# Substitutions in a minibinder against Elongin-B

The target was Elongin-B.

Target sequence: MDVFLMIRRHKTTIFTDAKESTTVYELKRIVEGILKRPPEDQRLYKDDQLLDDGKTLGDSGFTNQTARPQAPATVGLAFRISDDAFEQLQVDPFSNPPELPDVMKPQDSGSTANEQSVQ

Starting binder sequence: DQHEFRFFLDHFVVTDDNEEELEEQMREVMRMIREAKKLIEEAEASGDDEDEEKLKKRLLFLQSIERILNEKLEELRQ

Folding the sequences together gives this model.
Amino acid sequence: MDVFLMIRRHKTTIFTDAKESTTVYELKRIVEGILKRPPEDQRLYKDDQLLDDGKTLGDSGFTNQTARPQAPATVGLAFRISDDAFEQLQVDPFSNPPELPDVMKPQDSGSTANEQSVQ
Amino acid sequence: DQHEFRFFLDHFVVTDDNEEELEEQMREVMRMIREAKKLIEEAEASGDDEDEEKLKKRLLFLQSIERILNEKLEELRQ
């Protein structure tokens, strides 16, 4: 099952997809390829919860129902700043949230083929 | 793996401190959106339902990236 992610740190956002079976450590390897920081210098978060390297994204709460392509899930990212310290997790807000938190969410159906064929 | 590397290499890094980079990334996303729409039409014509579903998810994700890029550009241009 595919999951769609925004990996966010400060003003940086990485858009990527993965599998529910992808481990947190494997996601850190993807971040390493992009931002050039090794997994041991990374902390990944769901909300304020530190994620465990050995768990899958699915076991960490990222499912195909909660990490959708039209509403990707946010993974917080913090980098190591010294041998025994990490920076504080800080993710700048969007002007509009990806999904409306306190109202019934708008439903974009997956049946959009006719509308998507216009070019 | 070619499939995984291609999508991974196509990942987008958005920073909000350079309008020229954001404009270039917007142009690239729009190109990818046009390409995904063409591939969806081809999958519909060939009856490849699995490929069509995968491409529609890709299109929705690209459109999410476009929304974020557009919001960042609007913020910088104010």
């Amino acid at each position: 099952m595919d999951v769609f992610l925004m990996i966010r740190r400060h003003k940086t956002t990485i858009f990527t997809d993965a599998k529910e079976s992808t481990t947190v450590y494997e996601l850190k390897r993807i971040v390493e390829g992009i931002l050039k920081r090794p997994p041991e210098d990374q902390r990944l978060y769901k909300d304020d919860q530190l994620l465990d390297d050995g768990k899958t994204l699915g076991d960490s709460g990222f499912t195909n129902q909660t990490a959708r392509p039209q509403a990707p899930a946010t993974v917080g990212l913090a980098f190591r700043i010294s041998d025994d310290a990490f920076e504080q997790l800080q993710v700048d807000p969007f002007s509009n949230p990806p999904e409306l938190p306190d109202v019934m969410k708008p439903q974009d159906s997956g049946s959009t083929a006719n509308e998507q064929s216009v070019q | 793996d070619q499939h995984e590397f291609r999508f991974f290499l196509d990942h987008f890094v958005v920073t909000d401190d350079n309008e020229e980079e954001l404009e270039e990334q917007m142009r690239e996303v729009m190109r990818m959106i046009r390409e995904a729409k063409k591939l969806i039409e081809e999958a519909e014509a060939s009856g490849d339902d699995e490929d069509e579903e995968k491409l529609k998810k890709r299109l929705l994700f690209l459109q999410s990236i476009e929304r974020i890029l557009n919001e960042k550009l609007e913020e910088l241009r104010q």

All structures and binding effects described here were computed, and none was measured in a laboratory.

## K57->A

The substitution K57->A was predicted to be tolerated, and the starting design remained the parent. In the binder's third helix, K57 had rested against target F4 and P69, whereas alanine only grazed them. That packing appeared dispensable.

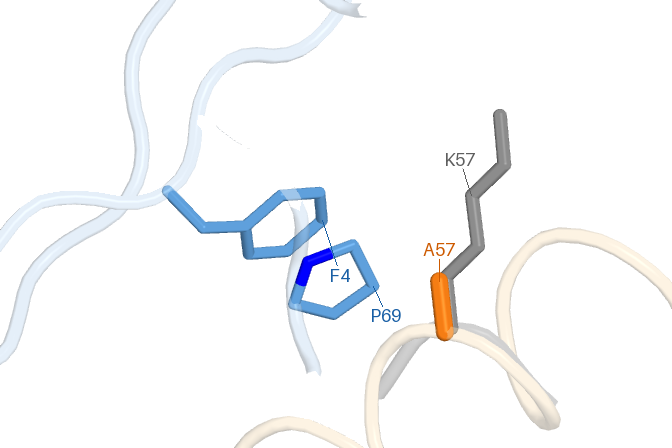
K57->A beside target F4 and P69, with the old side chain gray, the new one orange and target residues blue. In every panel, a dashed line is a polar contact in that particular model; a bond that most other predictions lack is treated as absent in the text.

## K56->Y and L60->R

With K56->Y and L60->R, predicted affinity was essentially unchanged, and neither was kept. Binder position 56 made no lasting target contact either way. R60 lay against target P69 and Q70 as leucine had, plausibly using the aliphatic part of its side chain.

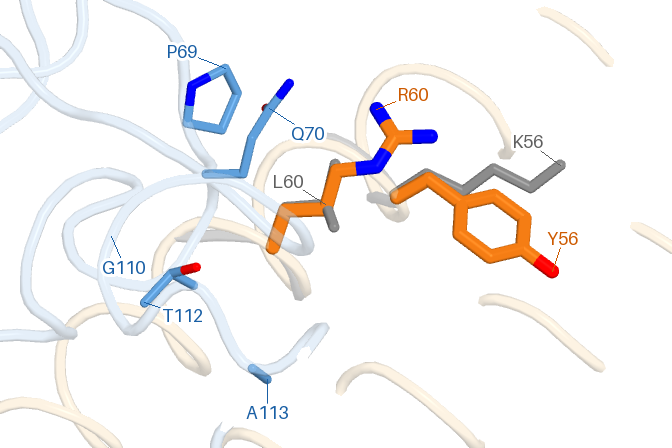
L60->R and K56->Y, shown with target residues including P69 and Q70.

## F12->P

The F12->P candidate scored level with the parent and was not retained. Proline has no amide hydrogen, and this residue of the binder's strand lost its backbone hydrogen bond with target F15, touching target I34 instead. The binder shifted, perhaps compensating as its V13 met target F15 and its T15 hydrogen-bonded to target T13.

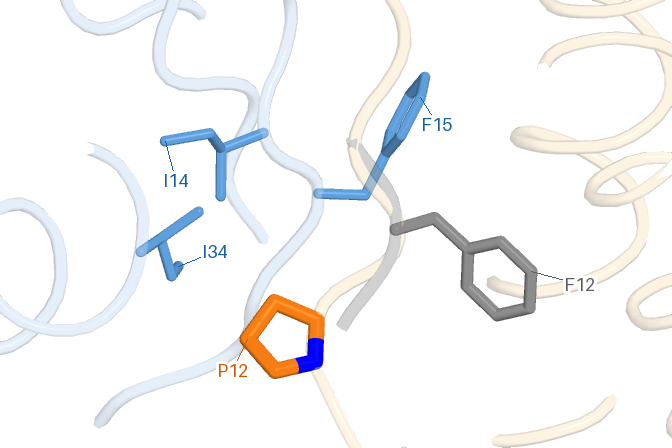
F12->P near target I14, F15 and I34.

## F12->M, F61->Y and I65->P

Together, F12->M, F61->Y and I65->P were predicted to be damaging. Binder M12 preserved the strand pairing, and Y61 kept the phenylalanine's contacts while adding hydrogen bonds to the backbone of target L5 and T16. However, the binder moved, and its L60 left target P69 and Q70. Proline may have distorted the third helix, although its effect was not isolated.

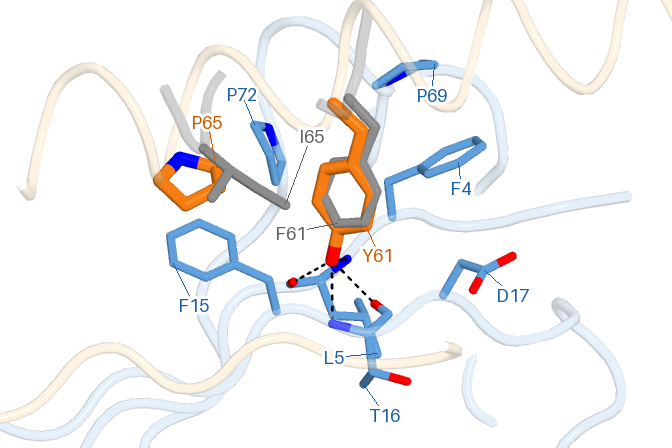
F61->Y and I65->P with target residues including L5, F15 and T16.

## K57->L, I65->K and E71->R

Predicted affinity fell sharply with K57->L, I65->K and E71->R. In a shifted pose, binder L57 retained target P69 but lost F4, while R71 settled against target F94. Binder K65 put a charged side chain against target F15 where isoleucine had been, a plausible but unproven source of the loss.

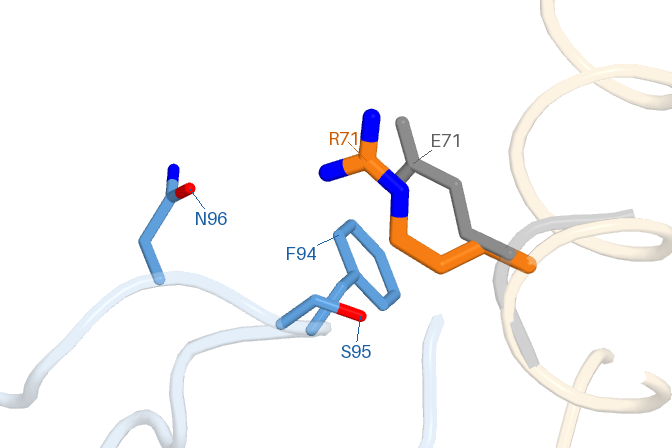
E71->R beside target F94, S95 and N96.

## F8->W and V14->Y

The pair F8->W and V14->Y was predicted to be tolerated but was not adopted. Binder position 8 stayed clear of the target. Y14 maintained the backbone bond to target T13 and packed against both T13 and F15. The binder moved, gaining some contacts and losing others, with no evident net benefit.

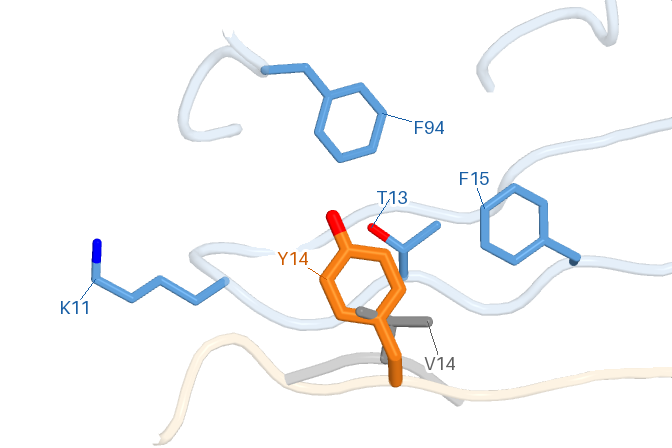
V14->Y among target K11, T13, F15 and F94.

## E41->L and L60->A

Combining E41->L with L60->A made no appreciable predicted difference, so the parent stood. Binder position 41 lay outside the interface. After a change in pose, even the small A60 reached target P69 and Q70, again suggesting that this position was permissive.

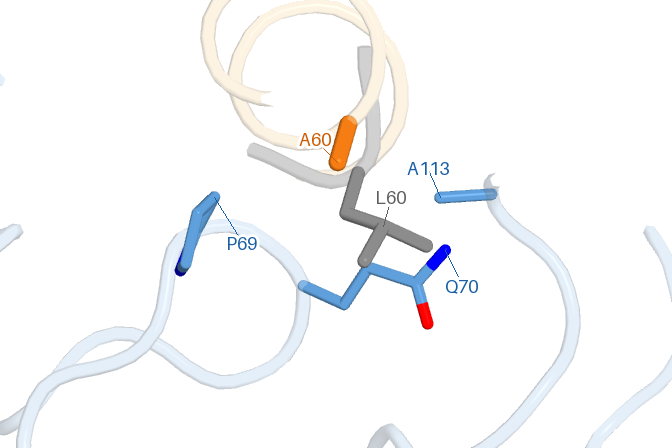
L60->A with target P69, Q70 and A113.

## E71->L

E71->L was predicted to be advantageous, and this candidate became the parent. Binder E71 had skimmed target F94, S95 and N96, and leucine made similarly light contact with F94, S95 and P97. The contacts did not explain the gain, though an uncharged side chain may have suited this partly nonpolar loop better.

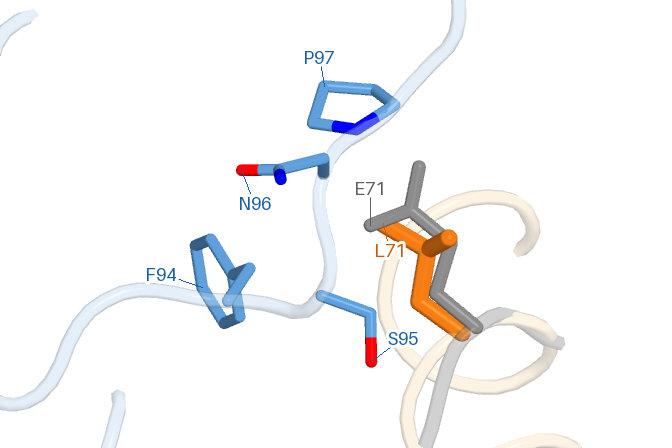
E71->L beside target F94, S95, N96 and P97.

## D10->R and D17->Q

The candidate bearing D10->R and D17->Q was predicted to bind more tightly, and both substitutions were carried forward. Binder loop position 10, previously without a stable contact, now hydrogen-bonded through its backbone to target T16. Binder Q17 gave up the aspartate's salt bridge to target K11. The new bond or the reduced negative charge may have helped, but the substitutions were not tested separately.

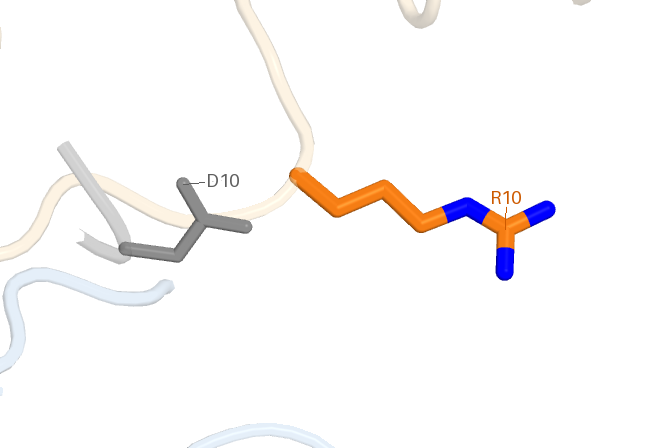
D10->R, with the old binder laid onto the new pose and no target residue close enough to be drawn.

## V14->L and F61->M

With V14->L and F61->M, the candidate scored below the parent. Binder L14 reproduced the valine's contacts, and M61 still touched target F4, F15, T16, P69 and P72. Binder S64 lost its packing on target P72, and new polar contacts elsewhere did not rescue the design. Flexible methionine may have filled the site less well than a flat ring.

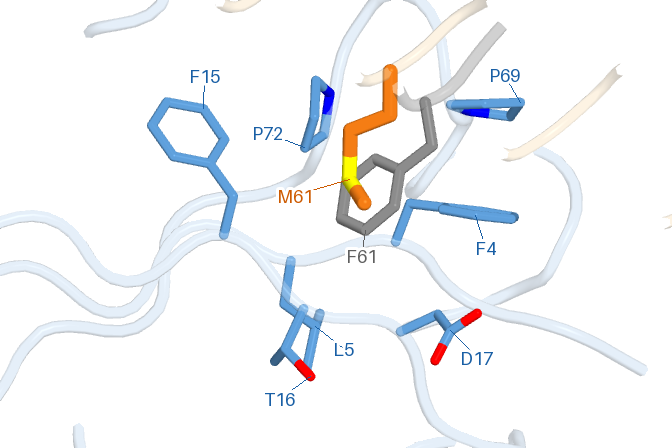
F61->M among target residues including F4, F15, P69 and P72.

## F61->M, I68->L and L71->M

The combination of F61->M, I68->L and L71->M was predicted to be severely damaging. Binder M61 no longer reached target P72, and L68 exchanged target F94 for T13 while keeping F15. Although M71 packed on F94, this rearrangement of the helix's hydrophobic face apparently fitted poorly.

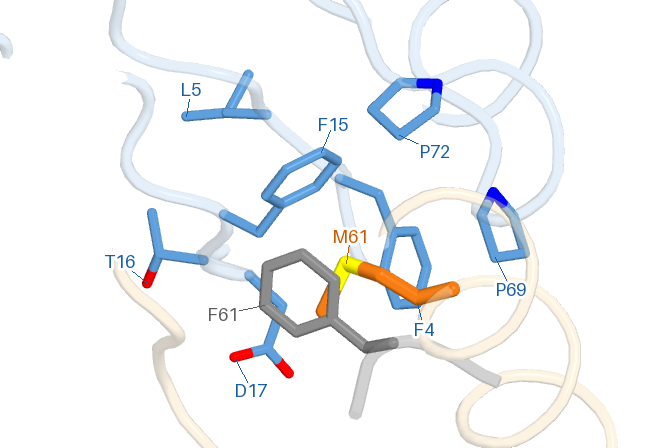
F61->M with target residues including F4, F15 and P72.

## R6->V and F61->M

R6->V with F61->M was predicted to bind far more weakly. Binder position 6 had no persistent target contact before or after. M61 lost target F15 and P72, and binder S64 also came away from P72. The thinner packing offered one explanation, though an indirect effect of V6 could not be excluded.

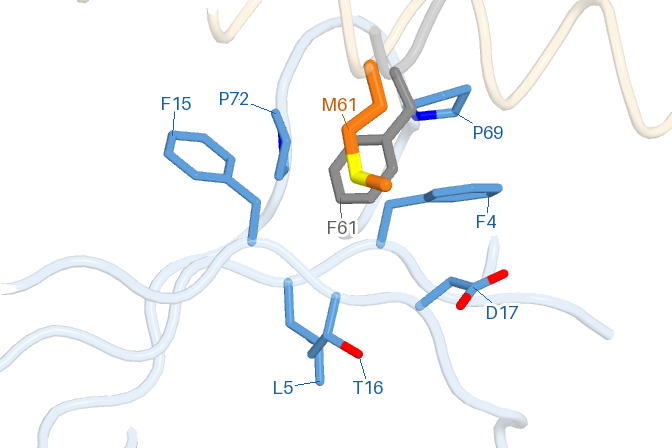
F61->M near target residues including F15, T16 and P72.

## V14->L, E44->K and S64->F

Predicted affinity rose with V14->L, E44->K and S64->F, which together defined the next parent. Binder S64 had hydrogen-bonded to the backbone of target P69 and Q70; phenylalanine gave up these bonds but extended the packing from P72 to M6 and F15. Binder L14 kept its strand pairing and newly reached target F94, while K44 remained off the interface. Broader hydrophobic burial probably outweighed the lost bonds, but no single substitution could be credited.

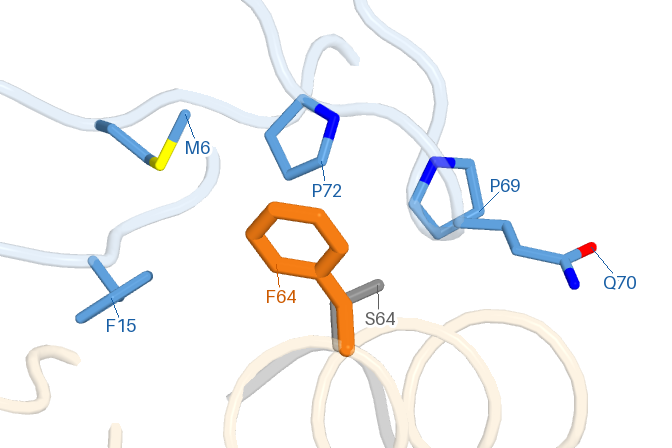
S64->F with target M6, F15, P69, Q70 and P72, the old binder laid onto the new pose.

## L60->M and F61->M

L60->M and F61->M were jointly predicted to weaken binding. Both methionines touched the same target residues as their predecessors, but the pose changed and binder L14 lost target F94. Keeping the same neighbours evidently did not guarantee an equally good fit.

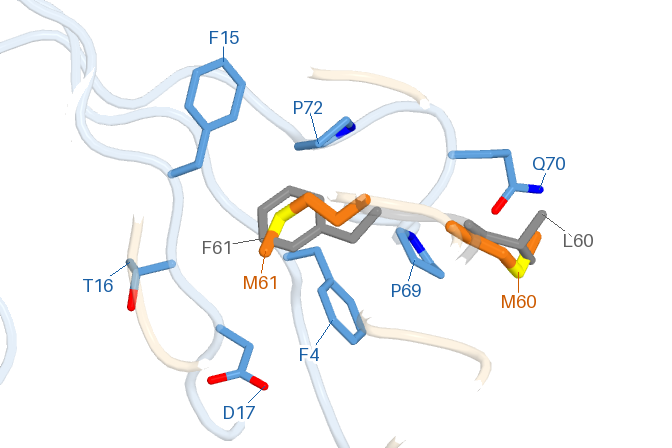
F61->M and L60->M with target residues including F4, F15, P69 and Q70.

## T15->H and F61->I

The candidate with T15->H and F61->I scored far below the parent. Binder H15 gained a hydrogen bond and packing with target T12. The shorter, branched I61, however, held only target F4 and P69, losing F15, T16 and P72, and binder L14 parted from target F94. An underfilled site at position 61 was the likelier cause.

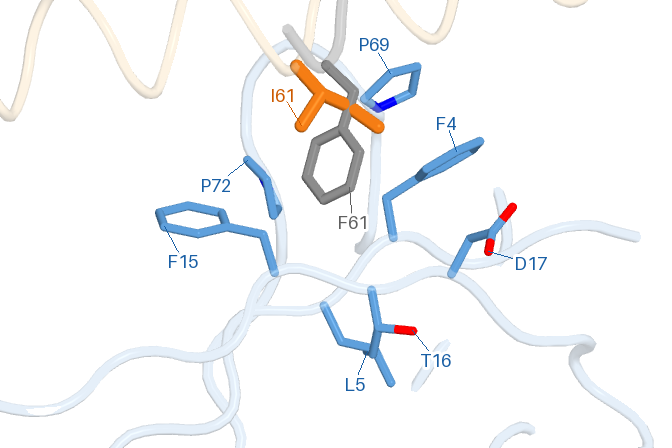
F61->I among target residues including F4, F15, T16 and P69.

## F61->M

On its own, F61->M lowered predicted affinity. Methionine retained the ring's target neighbours, but binder L14 lost target F94, and a new salt bridge from binder R58 to target D17 did not compensate. This isolated substitution supported a preference for phenylalanine, perhaps because its rigid face fitted the target's aromatic and proline rings more closely.

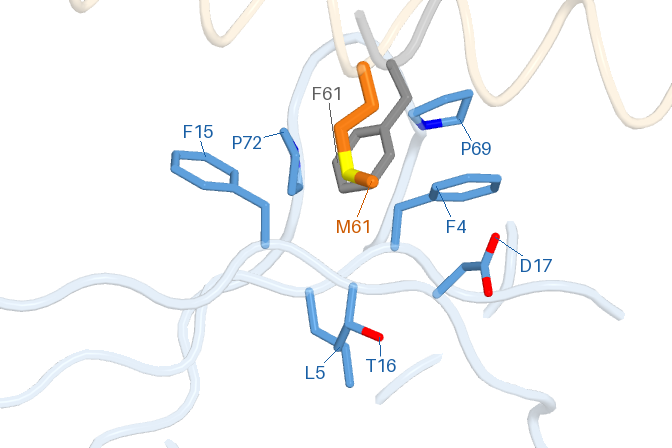
F61->M alone, with target residues including F4, F15, P69 and P72.

## R10->Q, K57->R and F61->N

R10->Q, K57->R and F61->N were predicted to be damaging in combination. Binder Q10 lost the hydrogen bond to target T16 and the salt bridge that R10 made with target D17 in this parent. R57 packed as lysine had. Binder N61 hydrogen-bonded to the backbone of target P69 but lost F15, T16 and P72. The losses at either position could have contributed.

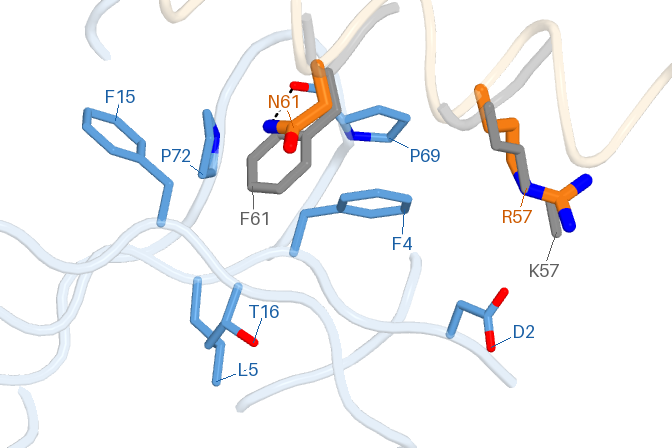
F61->N and K57->R with target residues including F4, F15 and P69.

## L14->Y

The L14->Y candidate was predicted to bind more weakly. Tyrosine kept the backbone bond to target T13 but lost the leucine's packing on target F15 and F94, despite polar gains by binder T15 and D16. Tyrosine had been tolerated in place of valine earlier, so it may simply have been unable to match the fit of leucine in this parent.

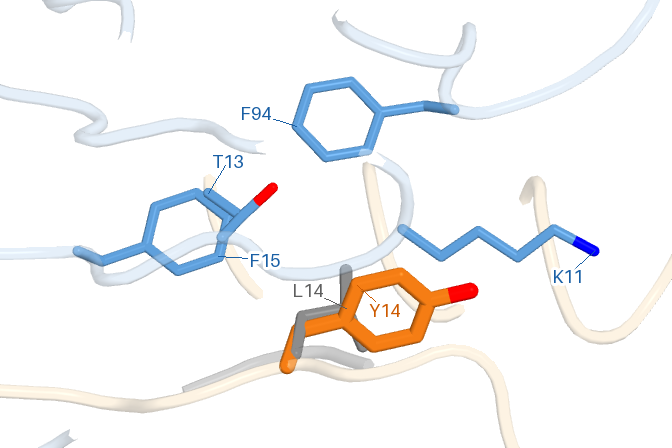
L14->Y beside target K11, T13, F15 and F94.

## D16->E, F61->M and I68->L

Predicted affinity fell with D16->E, F61->M and I68->L, and the parent was retained. Binder E16 formed a salt bridge with target R8 and a backbone bond with target K11, while M61 kept the ring's neighbours. However, binder L68 lost target F15, L14 lost target F94, and binder K54 approached the like-charged target K19. The polar gains apparently could not offset these costs.

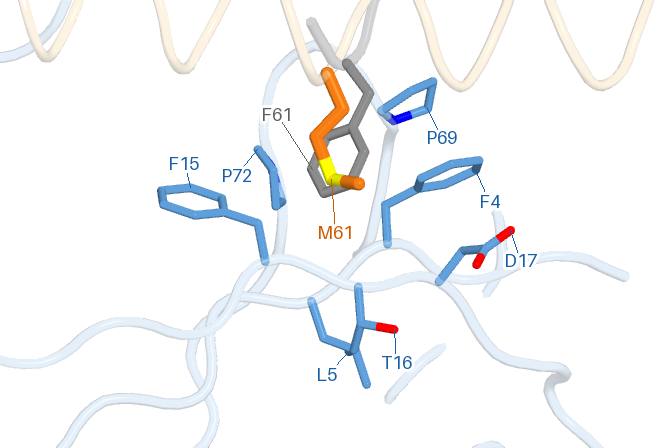
F61->M with target residues including F4, F15, T16 and P72.

## The resulting design and the target's preferences

The best design carried D10->R, V14->L, D17->Q, E44->K, S64->F and E71->L. It scored far above the starting design, and its interface was predicted with confidence.

Final binder sequence: DQHEFRFFLRHFVLTDQNEEELEEQMREVMRMIREAKKLIEEAKASGDDEDEEKLKKRLLFLQFIERILNLKLEELRQ

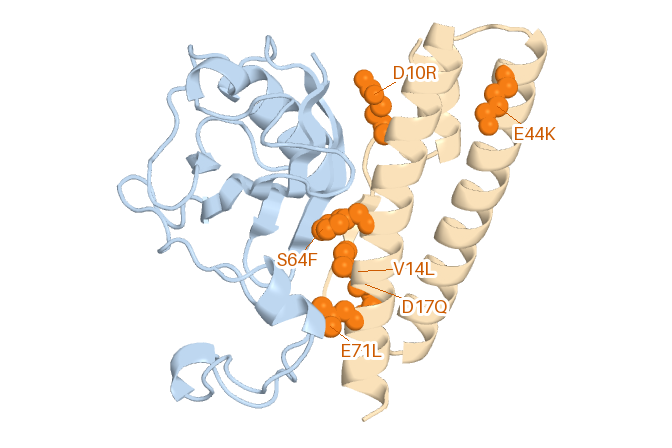
The final complex, with the target pale blue, the binder pale orange and side chains that differ from the start as orange spheres.

The predictions favored a binder that paired a strand with Elongin-B and covered the hydrophobic surface around target F15 with a helix. Binder positions 12 and 14 supplied backbone bonds to target F15 and T13, with leucine at 14 also reaching F94. On the helix, the preferred arrangement placed F61 against target F4, F15, T16, P69 and P72, F64 against M6, F15 and P72, I65 against F15, and I68 against F15 and F94.

At the margins, the predictions favored leucine over glutamate at binder position 71. The best design also placed R10 by target T16 and D17, and H11 by target T16, I30 and I34. Binder positions 57 and 60 tolerated alanine, and position 12 tolerated proline.

The predictions argued against replacing binder F61 with methionine or L14 with tyrosine. Every other replacement of F61, proline or lysine at 65, and leucine at 68 also appeared only in lower-scoring candidates, though always alongside other substitutions. Added polar contacts generally did not make up for poorer hydrophobic packing in these models.